# Substitutions in a nanobody designed against YolD-like protein

Target, YolD-like protein: MAKAKVAKRPTRDEFELEELGNQLVDAKNEDSEILLTVWGRSEQVRGVIVNMDSRTRLVHVQDAEVLNKVPFMDIMRVDYPRD

Starting nanobody, numbered sequentially along the chain: QVQLQESGGGLVAAGGSLRLSCAASGNTDNIYKMGWYRQAPGKERELVASIHVLVSPRYADSVKGRFTISRDNAKNTVYLAMASLKPEDTAVYYCAAQVASGGGRRRRRRDDYDYWGQGTQVTVSS

Structure prediction before any mutation:
């Protein structure tokens, strides 16, 4: 019997997730502009992290007047733009 | 500076439960990770559980399913609920906290905590 395919967010182990979390903490404390690769989105989320909500696990990324609230678990990679 | 104060240790029979508390005070705004470590006589200190501002809690394999770490942000307090205790859980339990440095020049190992409590004894009798 063929199983139905459902697109799933890639699984990452606890070590990989902690490294990612620490990268985000560092970026926030440096006030660095970042580029986030986000599961389920074709466009990266760009901006400065202005809040990390530990209750909801949402990362708040501000880009000018736009505030993006990104679930931590959907963040696949953090990069720094080269302007 | 951050001060950490553990409480809730004691003597308990095997199969019993305890709840440890770690109250953080001082400049707590930049704490992003807290953890519980334990050290038995003649052994190296080992991670028991940790809680991160963004990442799901992490547990040592030996305590998974029996221990639960949680955080009360309003009180800057982290708890360790310990159930189904075994004599091998006997140790001094330490609370630890990592703070964000605010600079780009530091390197952080997973177990490189900035502040440590004095420890609280947990003794599990047969």
């Amino acid at each position: 019997m063929a199983k139905a395919k459902v697109a799933k967010r890639p699984t990452r182990d606890e070590f990989e997730l902690e490294e990612l979390g620490n990268q985000l903490v560092d970026a926030k404390n440096e006030d660095s502009e970042i580029l986030l690769t986000v599961w389920g989105r074709s466009e990266q989320v760009r901006g400065v992290i202005v809040n990390m909500d530990s209750r909801t696990r949402l990362v708040h990324v501000q880009d000018a007047e736009v505030l993006n609230k990104v679930p931590f678990m959907d963040i696949m990679r953090v990069d720094y733009p080269r302007d | 500076q951050v001060q950490l104060q553990e409480s809730g240790g004691g003597l308990v029979a095997a199969g019993g439960s305890l709840r440890l508390s770690c109250a953080a005070s001082g400049n707590t705004d930049n704490i992003y990770k807290m953890g519980w470590y334990r050290q038995a006589p003649g052994k190296e200190r080992e991670l028991v559980a940790s809680i991160h501002v963004l990442v799901s809690p992490r547990y040592a394999d030996s305590v998974k399913g029996r221990f639960t770490i949680s955080r009360d942000n309003a009180k800057n307090t982290v708890y360790l609920a310990m159930a189904s205790l075994k004599p091998e859980d006997t140790a001094v339990y330490y609370c630890a906290a990592q703070v964000a440095s605010g600079g780009g020049r530091r390197r952080r190992r997973r177990d490189d905590y900035d502040y440590w409590g004095q420890g609280t004894q947990v003794t599990v009798s047969s």

All structures and binding changes were computed rather than measured, and reflect how a structure prediction model rated each variant's interface.

## P57F, R58K and R110A

Combining P57F and R58K in CDR2 with R110A in CDR3 was predicted to be strongly deleterious. In the starting template, Arg58 formed a salt bridge with target Glu14, Arg110 packed against target Phe15 and paired with Glu18, and Pro57 was peripheral. The mutant could not be placed reliably, so the loss of the arginine contacts was only a possible cause.

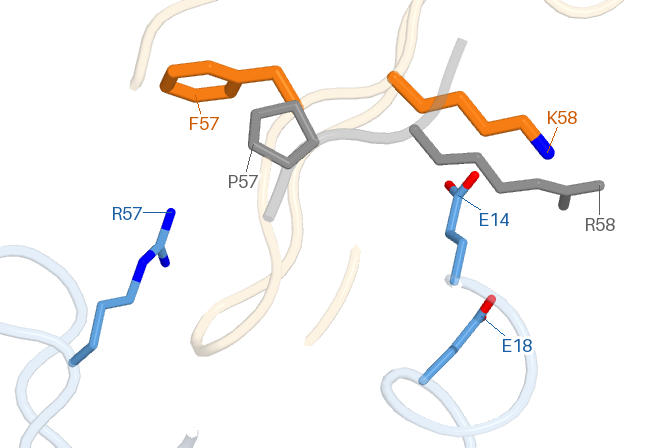
R58K and P57F near target Glu14, Glu18 and Arg57, with old side chains gray, new ones orange and target residues blue. Dashes in these pictures mark polar contacts in a single prediction; a bond that most other predictions lack is treated as absent in the text.

## Y32A, V53I and V55G

Y32A in CDR1, with V53I and V55G in CDR2, was predicted to be neutral, and the template was kept. Ala32 gave up packing on target Val25, and Gly55 lost the hold of valine on target Leu17, Glu18 and Phe72. The pose shifted, bringing Ile53 onto Val25 and the binder's Lys33 and His52 against Glu18, which may have compensated.

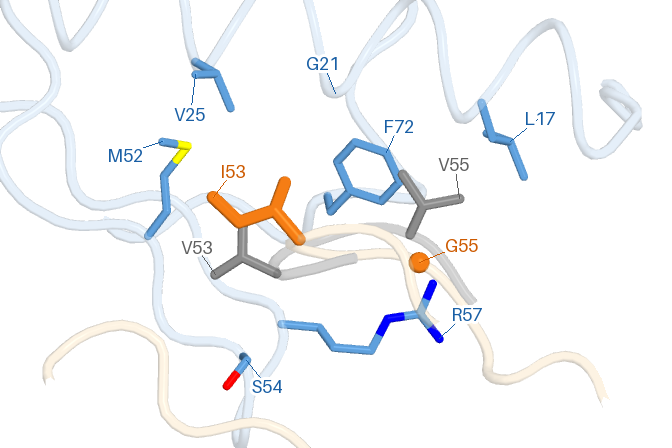
V53I and V55G with target Leu17, Val25, Ser54 and Phe72.

## S56P, P57I and R110L

With S56P and P57I in CDR2 and R110L in CDR3, the modelled interface improved, and this mutant became the template. Ser56 had only grazed target Arg57, whereas Pro56 packed on target Met73, a suitably nonpolar partner. Ile57 remained peripheral. Leu110 kept the packing on target Phe15 and Glu18 without the salt bridge, suggesting that a charge was dispensable there.

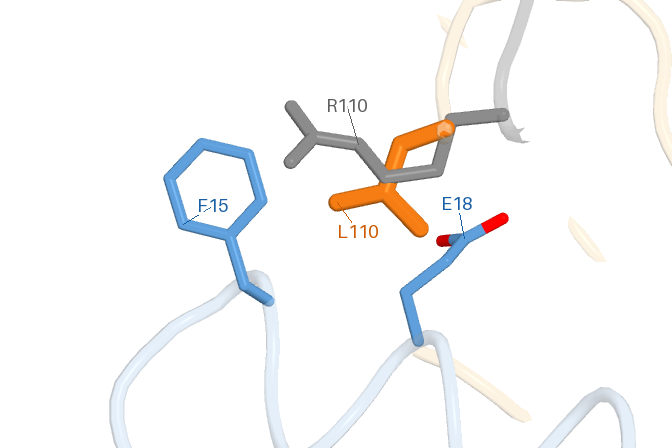
R110L beside target Phe15 and Glu18.

## L54P, G102F and G103S

The modelled interface deteriorated sharply when L54P in CDR2 accompanied G102F and G103S in CDR3. Leu54 had occupied a hydrophobic patch formed by target Leu24, Met52, Val59 and Phe72, and the shorter proline no longer reached Leu24. Ser103 lost the glycine's backbone hydrogen bond to target Glu30, while Phe102 added no substantial contact.

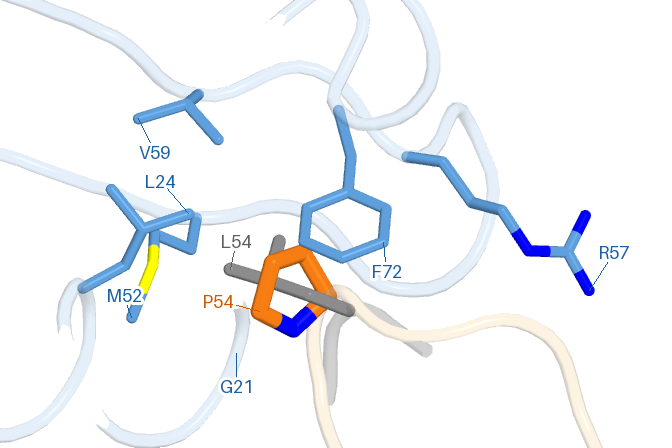
L54P among target Leu24, Met52, Val59 and Phe72.

## Y32R, L54H and G103R

The mutant carrying Y32R, L54H and G103R, one in each CDR, was predicted to be deleterious. It adopted a different pose, in which His54 left the hydrophobic patch and hydrogen-bonded to target Glu19 and Asp26. Arg32 traded packing on target Asn22 and Val25 for a salt bridge with Asp26, and position 103 lost its bond to target Glu30. The new polar contacts apparently did not replace the nonpolar packing.

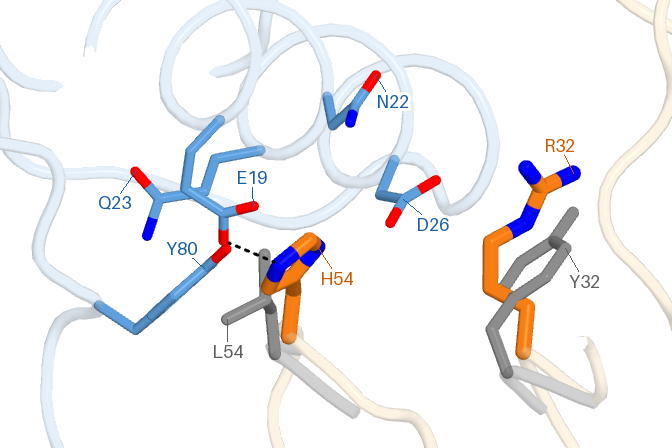
L54H and Y32R with target Glu19, Asn22, Gln23 and Asp26, the old binder laid onto the new pose.

## K33L, G103E and L110W

K33L in CDR1, with G103E and L110W in CDR3, was predicted to be highly deleterious. The uncharged Leu33 could not keep the lysine's salt bridge to target Glu18. Trp110 retained target Phe15 but lost Glu18, leaving that residue poorly engaged. Glu103 lost the bond to target Glu30, which may also have repelled it.

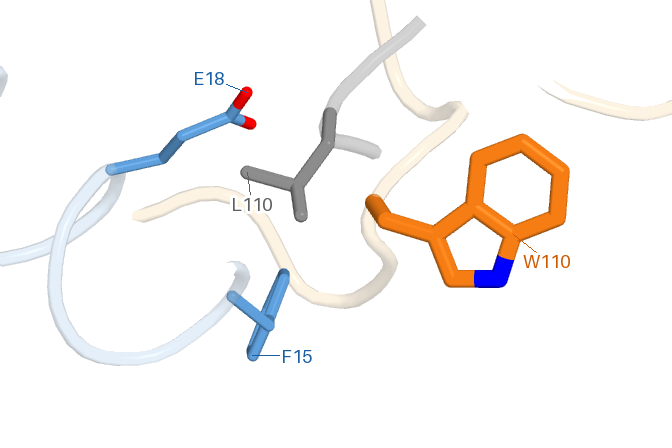
L110W beside target Phe15 and Glu18.

## L54P, R105Y and L110A

Pairing L54P with the CDR3 substitutions R105Y and L110A made the modelled interface deteriorate markedly. Pro54 again fell short of target Leu24. The small Ala110 lost target Phe15 and only brushed Glu18, and Tyr105 gave up faint contacts with target Glu30 and Tyr80. The repeated result cast suspicion on L54P, although it was never tested alone.

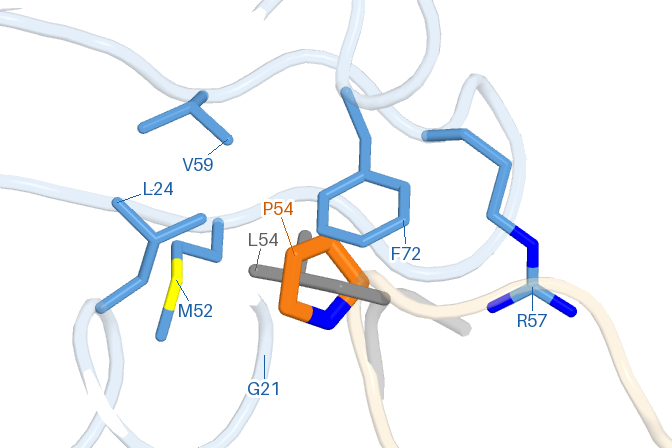
L54P with target Leu24, Met52, Val59 and Phe72.

## H52Y, I57Y and R105H

H52Y and I57Y in CDR2, together with R105H in CDR3, were predicted to be strongly deleterious. His52 had lain against target Gly21 and hydrogen-bonded to Asn22, whereas Ile57 and Arg105 made only marginal contact. A larger ring may not have fitted so close to the target helix, but no dependable pose emerged to show this.

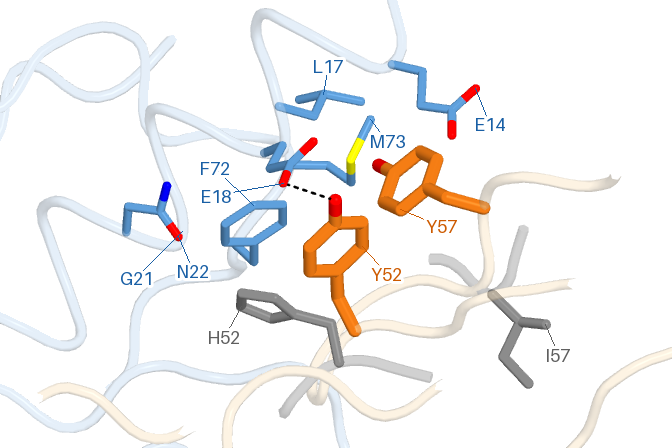
H52Y and I57Y near target Glu14, Gly21, Asn22 and Phe72.

## H52Q, P56S and L110I

For H52Q and P56S in CDR2 with L110I in CDR3, the modelled interface deteriorated severely. The substitutions removed the histidine ring from target Gly21 and the proline ring from Met73, and reshaped the side chain facing target Phe15. The mutant's placement was too uncertain to reveal new contacts. Because the starting design had tolerated Ser56, the other substitutions were likelier causes.

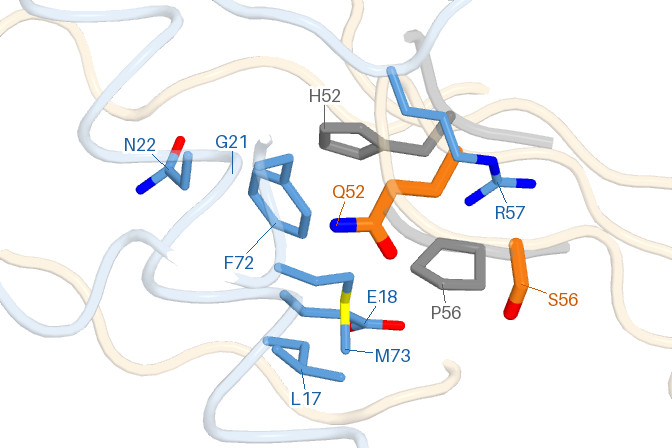
H52Q and P56S near target Gly21, Asn22 and Met73.

## P56I, G102P and R105N

P56I in CDR2, combined with G102P and R105N in CDR3, was predicted to be very deleterious. Ile56 packed on target Leu17, Glu18 and Phe72 instead of Met73, and the binder's Val53 lost target Ser54, suggesting that CDR2 had been reseated. Pro102 and Asn105 replaced residues that were already only loosely in contact.

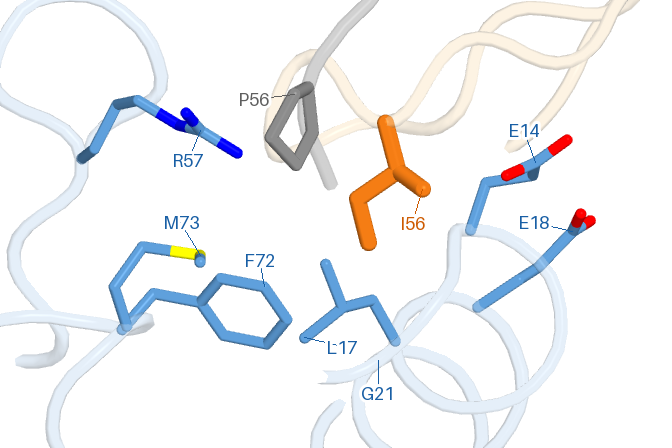
P56I with target Leu17, Glu18, Phe72 and Met73.

## V53I, G103D and L110S

The combination of V53I in CDR2 with G103D and L110S in CDR3 was predicted to be deleterious. Ile53 kept target Met52 but lost Ser54, Asp103 lost the backbone bond to target Glu30, and Ser110 kept target Glu18 but not Phe15. A new salt bridge from the binder's Arg107 to target Glu19 evidently did not offset these changes.

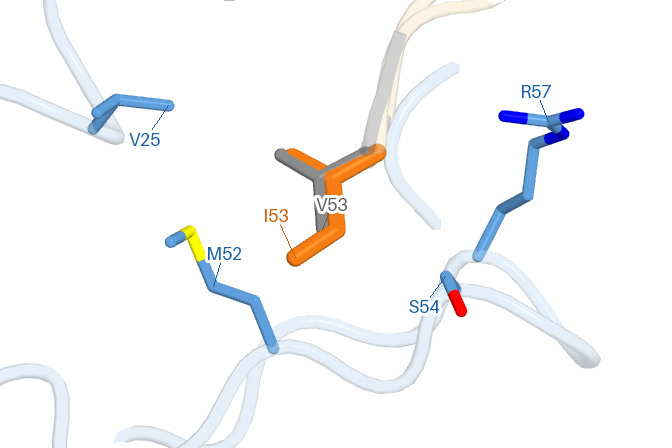
V53I beside target Met52, Ser54 and Arg57.

## Q98R, A100P and R107P

The CDR3 substitutions Q98R, A100P and R107P were predicted to be beneficial and were carried into the template. Ala100 had packed on target Asn29, and Pro100 extended this to the nonpolar Val25. Arg98 merely skimmed target Asn22, and position 107 had no stable contact before or after. The binder's Arg58 also gained a salt bridge to target Glu18. The prolines may additionally have stiffened the loop.

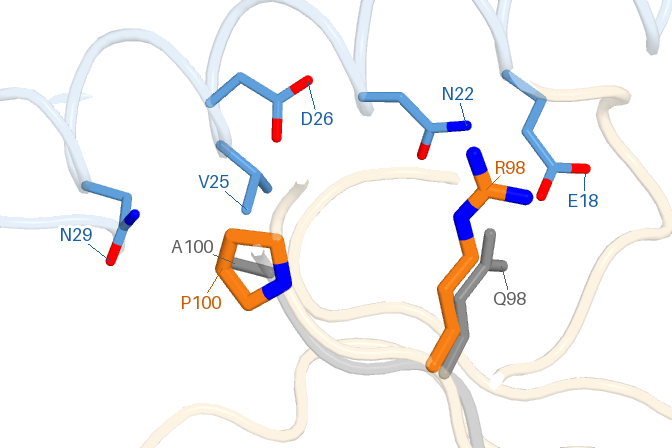
A100P and Q98R with target Glu18, Asn22, Val25 and Asn29.

## N30S, R105Q and L110S

With N30S in CDR1 and R105Q and L110S in CDR3, the modelled interface improved, giving a new template. Ser30 made no lasting contact, Gln105 lost packing on target Tyr80, and Ser110 kept target Glu18 and Glu19 while releasing Phe15. The binder's Tyr32 gained a hydrogen bond to target Asn22, but the contacts did not clearly explain the gain. L110S had also appeared in a deleterious mutant, so its own effect remained unresolved.

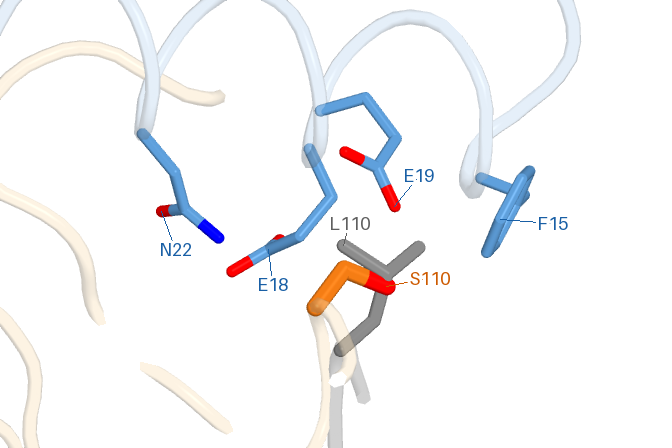
L110S with target Phe15, Glu18 and Glu19.

## Y32F, V53I and R98Q

Y32F in CDR1, V53I in CDR2 and R98Q in CDR3 were together predicted to be deleterious. Phe32 still packed on target Asn22 and Val25 but, lacking the hydroxyl, lost the hydrogen bond to Asn22, a plausible contributor. Ile53 preserved the valine's packing, and Gln98 lost only a slight contact with Asn22.

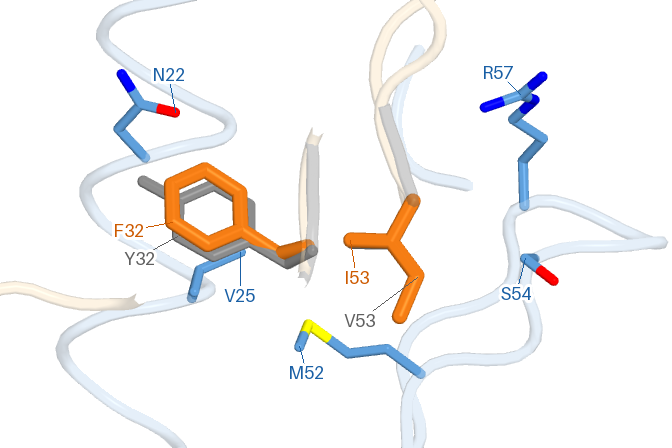
V53I and Y32F with target Asn22, Val25, Met52 and Ser54.

## P56W, R98K and G103Q

Introducing P56W in CDR2 with R98K and G103Q in CDR3 caused the modelled interface to deteriorate greatly. Trp56 lay on target Glu14 and Leu17 rather than Met73, while Lys98 and Gln103 offered little contact. The binder also lost the hydrogen bonds from Tyr32 to target Asn22 and from the His52 backbone to target Arg57, suggesting that the bulky ring disturbed the wider fit.

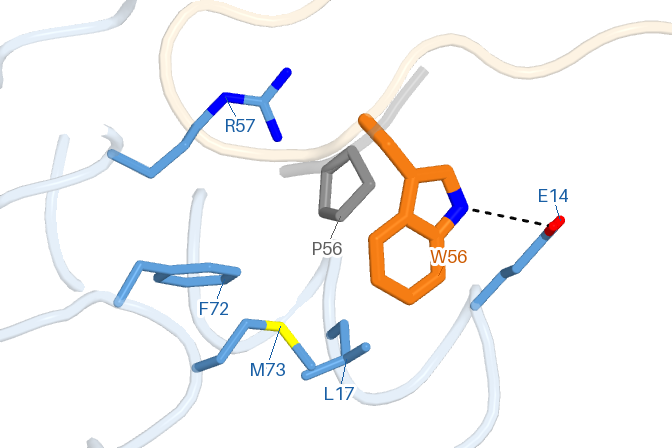
P56W with target Glu14, Leu17 and Met73.

## Y32L, V53I and L54Q

Y32L in CDR1, with V53I and L54Q in CDR2, was predicted to be strongly deleterious. No trustworthy pose was obtained, so any explanation was tentative. Leucine could not supply the hydrogen bond from Tyr32 to target Asn22, and the polar glutamine was a poor match for the hydrophobic patch that had held Leu54.

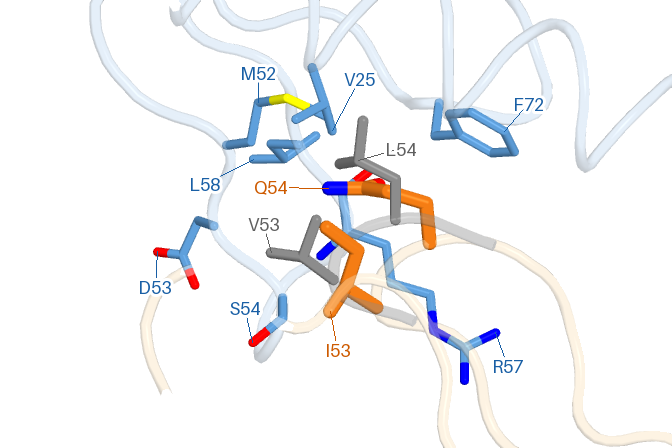
L54Q and V53I near target Val25, Met52, Ser54 and Phe72.

## Y32I, K33N and R108N

Under Y32I and K33N in CDR1 and R108N in CDR3, the modelled interface deteriorated steeply. Ile32 kept target Val25 but lost Asn22, and Asn33 reduced the salt bridge with target Glu18 to a hydrogen bond. Asn108 lost a faint contact with target Asp26. The binder's Val53 and Pro100 also slipped from target Ser54 and Val25, respectively.

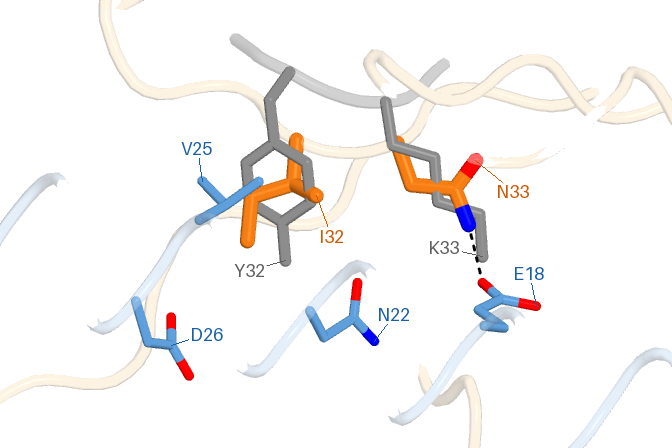
Y32I and K33N with target Glu18, Asn22 and Val25.

## Final design and target preferences

The best design carried N30S, S56P, P57I, Q98R, A100P, R105Q, R107P and R110S. Its interface was modelled with confidence and was predicted to be far better than that of the starting nanobody.

Final sequence: QVQLQESGGGLVAAGGSLRLSCAASGNTDSIYKMGWYRQAPGKERELVASIHVLVPIRYADSVKGRFTISRDNAKNTVYLAMASLKPEDTAVYYCAARVPSGGGQRPRRSDDYDYWGQGTQVTVSS

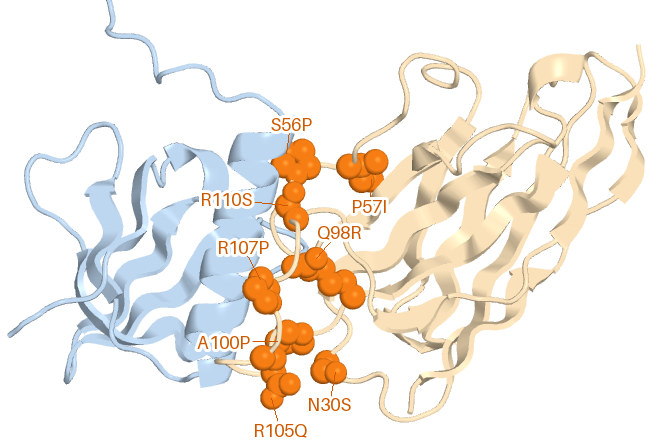
The final complex, with the target pale blue, the binder pale orange and the side chains that differ from the start shown as orange spheres.

Because substitutions were always combined, the preferences at single positions were inferences. The predictions favored a nonpolar CDR2, with Leu54 on target Leu24, Met52, Val59 and Phe72, flanked by Val53 and Val55 and held by backbone hydrogen bonds to target Arg57. They also favored compact prolines at position 56, against target Met73, and position 100, against target Val25 and Asn29.

Around this core, they favored Lys33 and Arg58 opposite the acidic target residues Glu18 and Glu14, and Tyr32 and His52 as rings able to hydrogen-bond to target Asn22. Position 110 accommodated arginine, leucine or serine, and a shifted pose had tolerated small residues at 32 and 55. The changes to avoid, each seen only in mutants predicted to be deleterious, were proline or polar residues at 54, large side chains at 56, loss of the charge at 33, and replacement of His52 or Gly103.